Nanobody variants against a Terriglobia inorganic diphosphatase

The target, inorganic diphosphatase from Terriglobia: MADLTTLPNQLDPSNSTCRAIIETPKGSRNKFDYDPDSNLFILAGLLPEGMMFPFDFGFIPSTHGEDGDPLDIMVLMDAPAHVGCLIDVRIIGIIEADQTQDGKTERNSRILGAAIHSYEHENLMTVSDVSKTLLSQVEEFFVSYNKQRGKRFRITDTGGPKKALRYLKKGIRAYQDAKK

The starting binder, a nanobody (VHH): AVQLQASGGGFVQPGGSLRLSCAASGFVDEIVGIGWFRQAPGKEREFVSAIYWLAGLAYYADSVKGRFTISRDNSKNTVYLQMNSLRAEDTATYYCAALINFFRSLYVLKSYDYWGQGTQVTVSS

The site combines a hydrophobic patch, including target F53, F57, F141, F142 and Y145, with charged residues such as D33, D35, D69, E106 and K151. The binder's CDR3 loop covers the patch, while CDR2 lies against the target strands carrying D33, D35 and I42 to G45. Residues are numbered sequentially along each chain, not by an antibody scheme.

All structures and verdicts on binding come from computed interfaces, not from measurements. Each variant is built on the running best, initially the starting binder, and compared with it.

For binding to the target, is the F102E variant an upgrade or a downgrade?

Prediction: A downgrade. Binder F102, in CDR3, rests against target K31, G45, L47, F53 and Y145, and its backbone hydrogen-bonds to K31 and Y145. With glutamate there, the binder cannot be placed reliably. A charge is probably a poor substitute for a ring in these largely nonpolar surroundings.

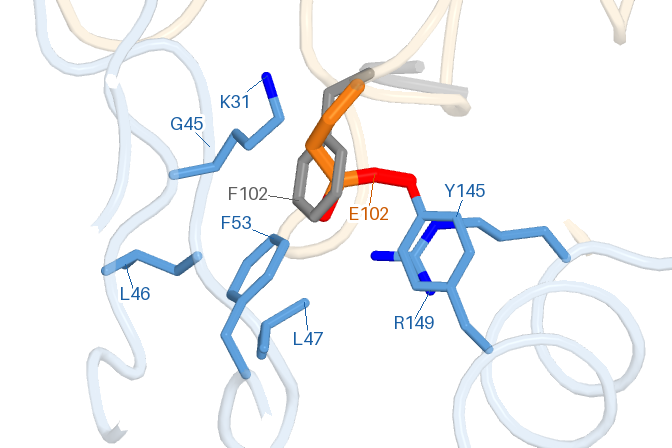
Binder edit F102E near target K31, L47, F53 and Y145, with the old side chain gray, the new one orange and target residues blue. Here and below, any dashes link polar atoms that lie close in one sampled model; the text counts only contacts that most of the models share.

Is L57H expected to bring about stronger binding than that of the running best?

Prediction: Yes, stronger binding results. In CDR2, leucine lies against target D35 and I42. Histidine keeps both contacts and adds a hydrogen bond to D35, which plausibly explains the gain. Binder Y52 also settles against target D33, although binder Y59 loses its bond to D35 and binder A55 eases away from I42. L57H is carried forward.

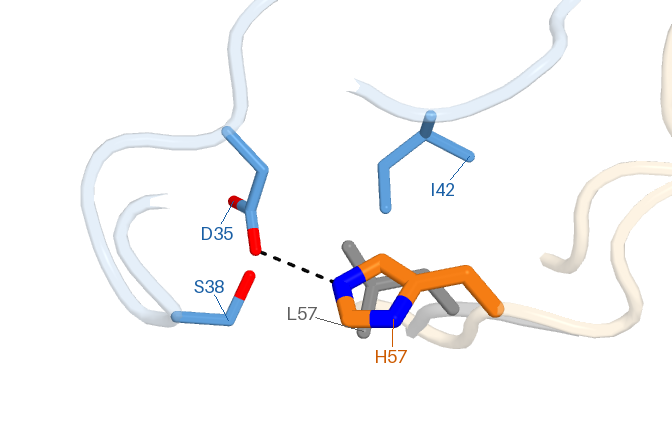
Binder edit L57H with target D35, S38 and I42.

Does I100V confer improved recognition of the target?

Prediction: No; recognition is essentially unaffected. With either residue, this CDR3 position touches target R149 and hydrogen-bonds through its backbone to target Y145 and R149. Those bonds apparently do not need isoleucine's extra carbon. The running best keeps I100.

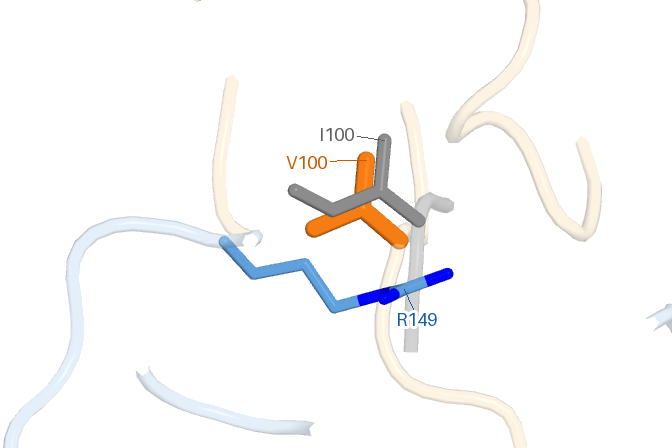
Binder edit I100V beside target R149.

For binding, is the H57V/R104T variant an upgrade or a downgrade?

Prediction: A downgrade. Valine still touches target I42 but gives up histidine's hydrogen bond to target D35, which bonds to binder Y59 again. In CDR3, threonine loses arginine's salt bridge to target E106 and finds no lasting partner. Either loss could be responsible, and neither edit is kept.

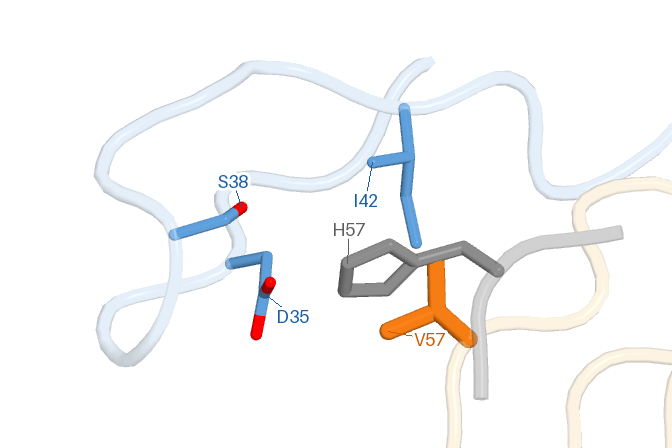
Binder edit H57V with target D35, S38 and I42.

Does Y107K bring about stronger predicted binding than that of the running best?

Prediction: Yes, binding strengthens. The CDR3 tyrosine hydrogen-bonds to target D69, whereas lysine makes no consistent contact in this variant, and binder S105 loses its own bond to D69. These contacts do not explain the gain, though a positive charge may suit so acidic a neighbourhood. Y107K joins the running best.

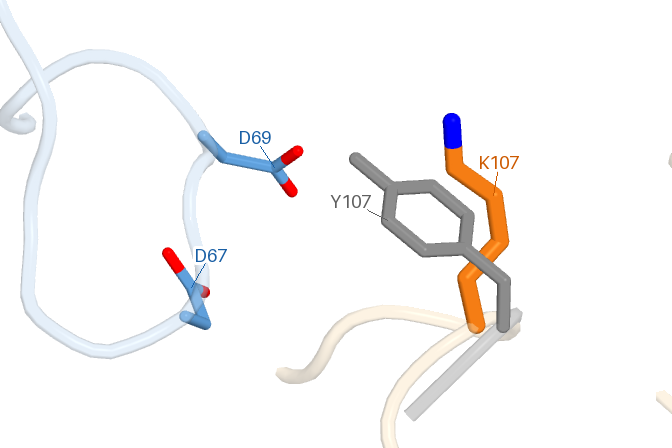
Binder edit Y107K with target D67 and D69.

Does F103K/R104E improve recognition of the target?

Prediction: No, recognition worsens sharply. Binder F103 nestles among target K31, F53, F57, F141, F142 and Y145. In the variant the binder shifts, and the lysine pairs with target E23 and D72 while lying close to the positive K31. Glutamate at binder position 104 loses the bridge to target E106 and sits near the negative D69. Binder Y52 and H57 also lose their hydrogen bonds. Both the vacated aromatic pocket and charge repulsion may contribute.

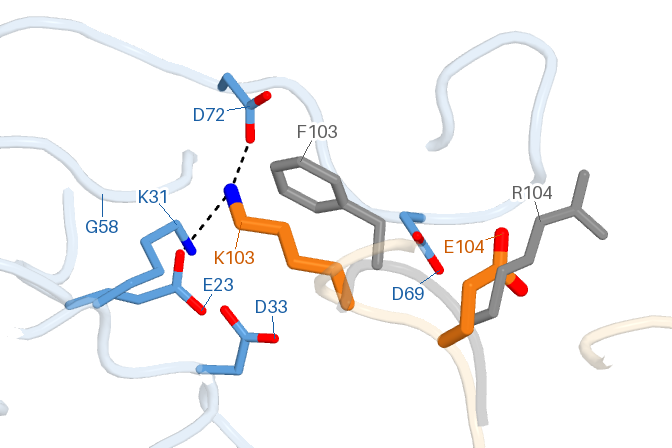
Binder edits F103K/R104E, with the old binder laid onto the new pose, near target E23, K31, D33, D69 and D72.

Is the N101M variant an upgrade or a downgrade for binding?

Prediction: Neither; a sideways move. The CDR3 asparagine only grazes the target, while methionine lies against target Y145, N146, R149 and K151. Some contacts form elsewhere, but binder F102 loses its backbone bond to target K31 and its contact with F53, and binder F103 parts from target F141. Gains and losses seem to cancel, and the edit is not carried forward.

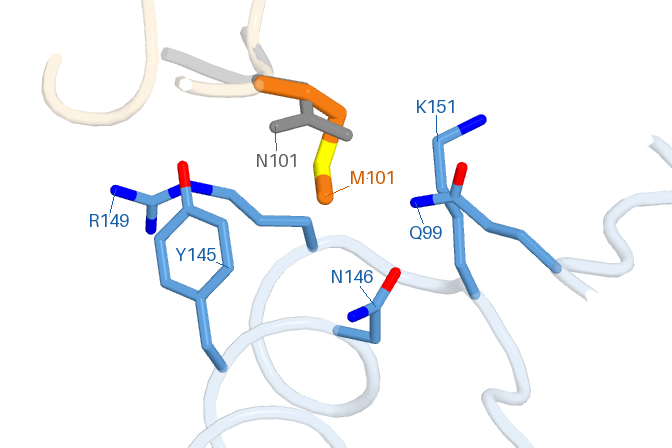
Binder edit N101M among target Q99, Y145, N146, R149 and K151.

Is Y52F/L54N expected to bind more strongly than the running best?

Prediction: No, binding weakens greatly. Phenylalanine stays against target I42 and A44 but lacks the hydroxyl with which binder Y52 bonds to target D33. Asparagine gives up leucine's contacts with target L43 and G45. CDR2 thus loses a polar and a nonpolar hold together, and their shares of the cost cannot be separated.

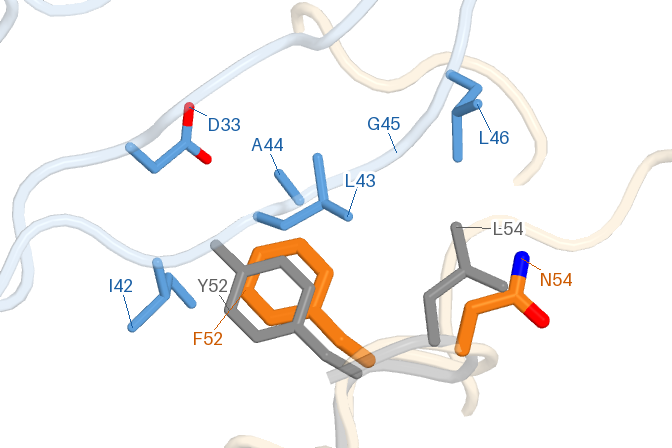
Binder edits Y52F/L54N with target D33, I42, L43, A44 and G45.

Does F102Y confer improved recognition of the target?

Prediction: No, recognition becomes much worse. Tyrosine adds only a hydroxyl to the ring that sits against target G45, L47, F53 and Y145, yet no dependable binding arrangement emerges. Taken with F102E, this suggests a snug pocket with little tolerance for polar groups.

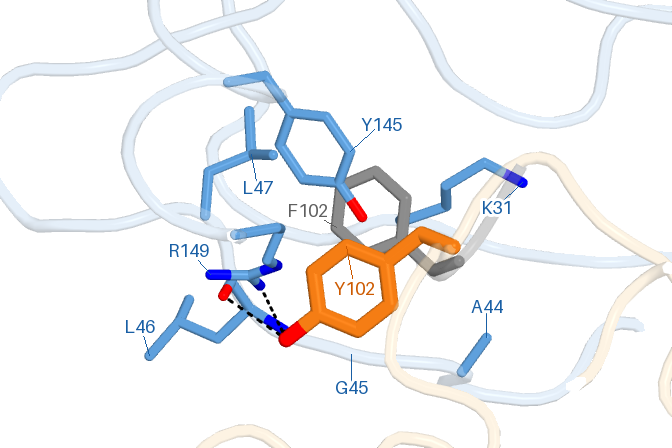
Binder edit F102Y near target K31, G45, L47 and Y145.

For binding to the target, is the Y52V variant an upgrade or a downgrade?

Prediction: A downgrade. Valine keeps the contact with target A44 but loses target I42 and the hydrogen bond to D33, probably because it is short and nonpolar. Binder framework residue K65 gains a salt bridge to target D37, and binder S105 regains its bond to target D69, but these appear not to make up the difference.

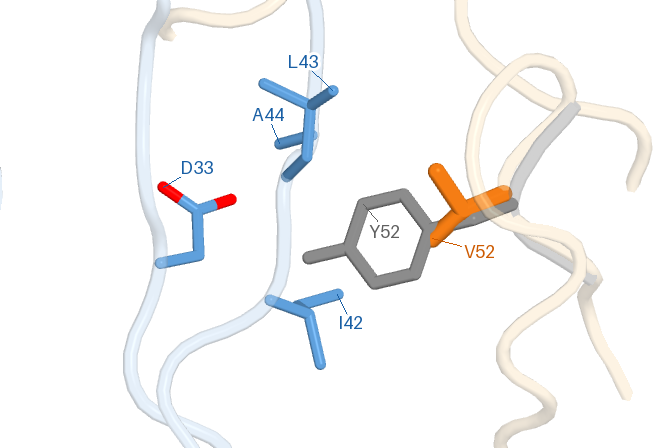
Binder edit Y52V with target D33, I42, L43 and A44.

Does L54Y/F103Y bring about stronger modelled binding than that of the running best?

Prediction: No, binding is far weaker. In the running best, binder L54 leans on target L43 and G45, and binder F103 fills the aromatic pocket. The variant has no trustworthy placement, so its contacts cannot be read. The bulkier residue at 54, the added hydroxyl at 103, or both may fit poorly.

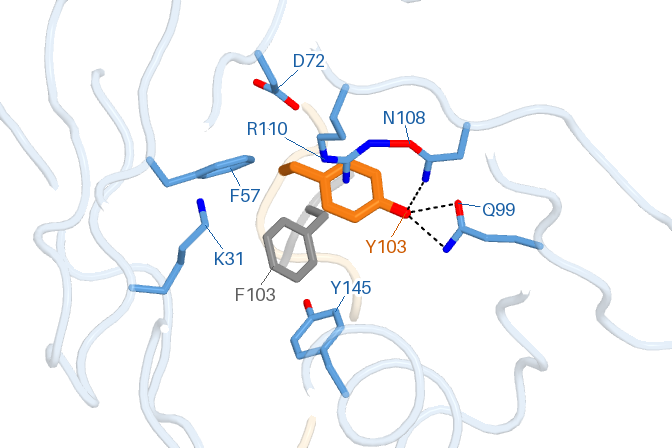
Binder edit F103Y near target K31, F57, D72, R110 and Y145.

Does Y52Q/A55G improve recognition of the target?

Prediction: No, recognition falls steeply. Glutamine touches target I42 but loses tyrosine's contacts with target D33 and A44, so being polar does not guarantee the hydrogen bond. Glycine removes alanine's faint contact with target I42 and L43 and may loosen CDR2. The edits are not separated here, but the loss of the D33 bond recurs in each replacement of binder Y52.

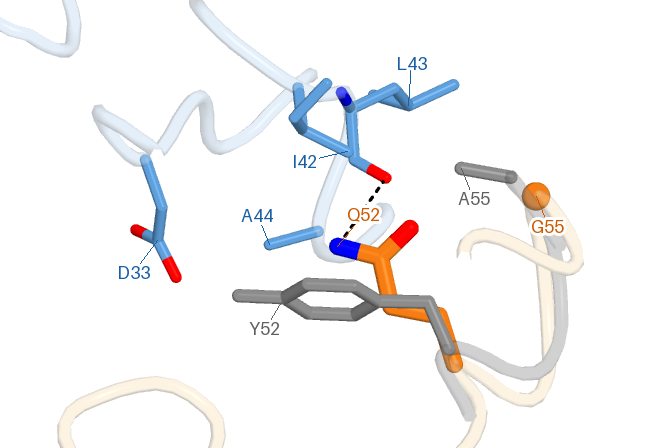
Binder edits Y52Q/A55G with target D33, I42, L43 and A44.

For binding, is the F103G/R104K variant an upgrade or a downgrade?

Prediction: A large downgrade. Glycine has no side chain to fill the aromatic pocket and makes only a backbone bond to target D33. The binder shifts, the lysine pairs with target D67 where arginine paired with E106, and binder Y52 and H57 lose their bonds to target D33 and D35. The missing ring is the likelier cause, though this variant alone cannot show that.

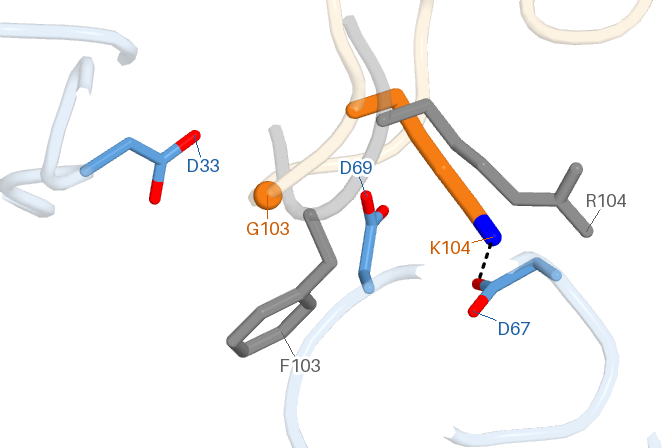
Binder edits F103G/R104K, with the old binder laid onto the new pose, near target D33, D67 and D69.

Is E30H/R104K expected to bring about stronger binding than that of the running best?

Prediction: Yes, stronger binding results. With binder F103 in place, lysine keeps the salt bridge to target E106, which points to F103G as the trouble in the previous variant. It also avoids arginine's close approach to the positive target K151. In CDR1, histidine only brushes target Q148 and R149, as glutamate does, and binder V32 gains contact with target A44. Less repulsion may help, but neither edit can be credited alone. Both are carried forward.

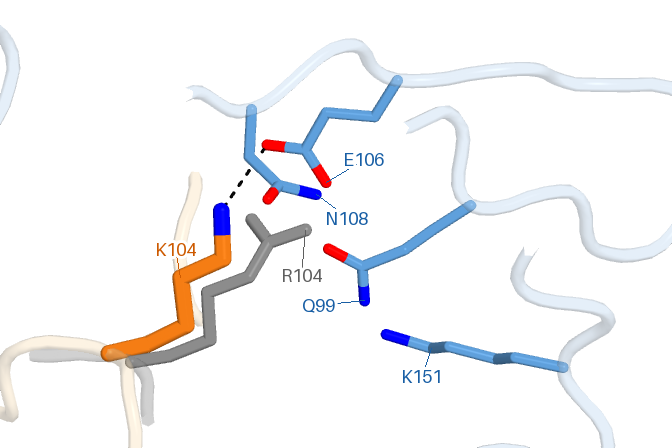
Binder edit R104K with target Q99, E106, N108 and K151.

Does Y59L/N101D confer improved recognition of the target?

Prediction: Yes, recognition improves. Where asparagine hardly engages, aspartate hydrogen-bonds to target Q99 and forms a salt bridge with target K151. Leucine in CDR2 gives up the bond to target D35 that tyrosine makes in the running best. Elsewhere, binder H30 bonds to the backbone of target Q148, binder H57 to target S38, and binder K65 pairs with target D37. Matching the charge of K151 is an appealing explanation, but the edits are tested only together. Both are kept.

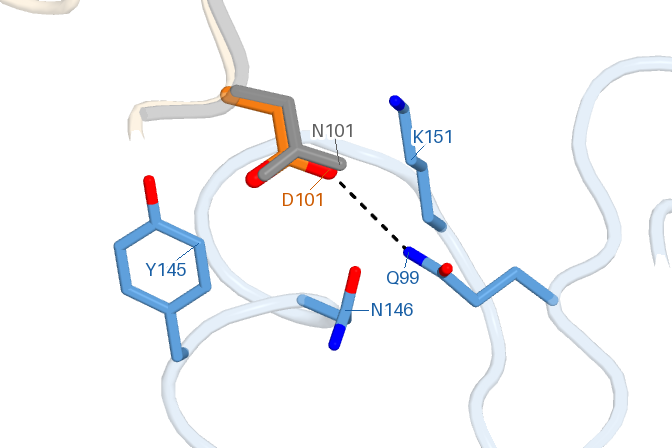
Binder edit N101D with target Q99, Y145, N146 and K151.

The overall best design carries E30H/L57H/Y59L/N101D/R104K/Y107K. It is predicted to bind far better than the start, and its interface is modelled with confidence.

Its sequence: AVQLQASGGGFVQPGGSLRLSCAASGFVDHIVGIGWFRQAPGKEREFVSAIYWLAGHALYADSVKGRFTISRDNSKNTVYLQMNSLRAEDTATYYCAALIDFFKSLKVLKSYDYWGQGTQVTVSS

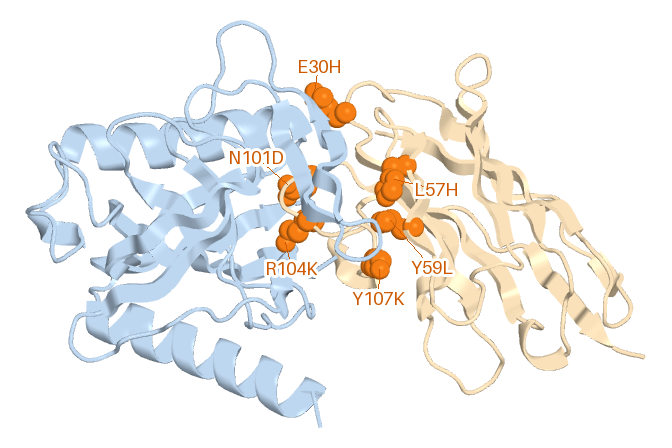
The whole final complex, with the target pale blue, the binder pale orange and side chains that differ from the start as orange spheres.

What does this target want from a binder?

The predictions favor phenylalanines at binder positions 102 and 103, set into the hydrophobic patch around target F53 and Y145. In CDR2 they favor tyrosine at 52 to reach target D33, histidine at 57 to bond with target D35, and probably leucine at 54 against target L43, although 54 is changed only alongside other edits. Binder position 100 bonds through its backbone and accepts isoleucine or valine.

Around that core, the predictions favor complementary charges. In the best design, binder D101 and D113 pair with target K151, binder K104 with target E106, and binder K65 and K107 with target D37. They argue against putting a charge or a hydroxyl on either phenylalanine position, removing those rings, or giving up the hydrogen bonds of binder Y52 and H57. Extra contacts alone do not assure a predicted gain, especially when they disturb the aromatic core.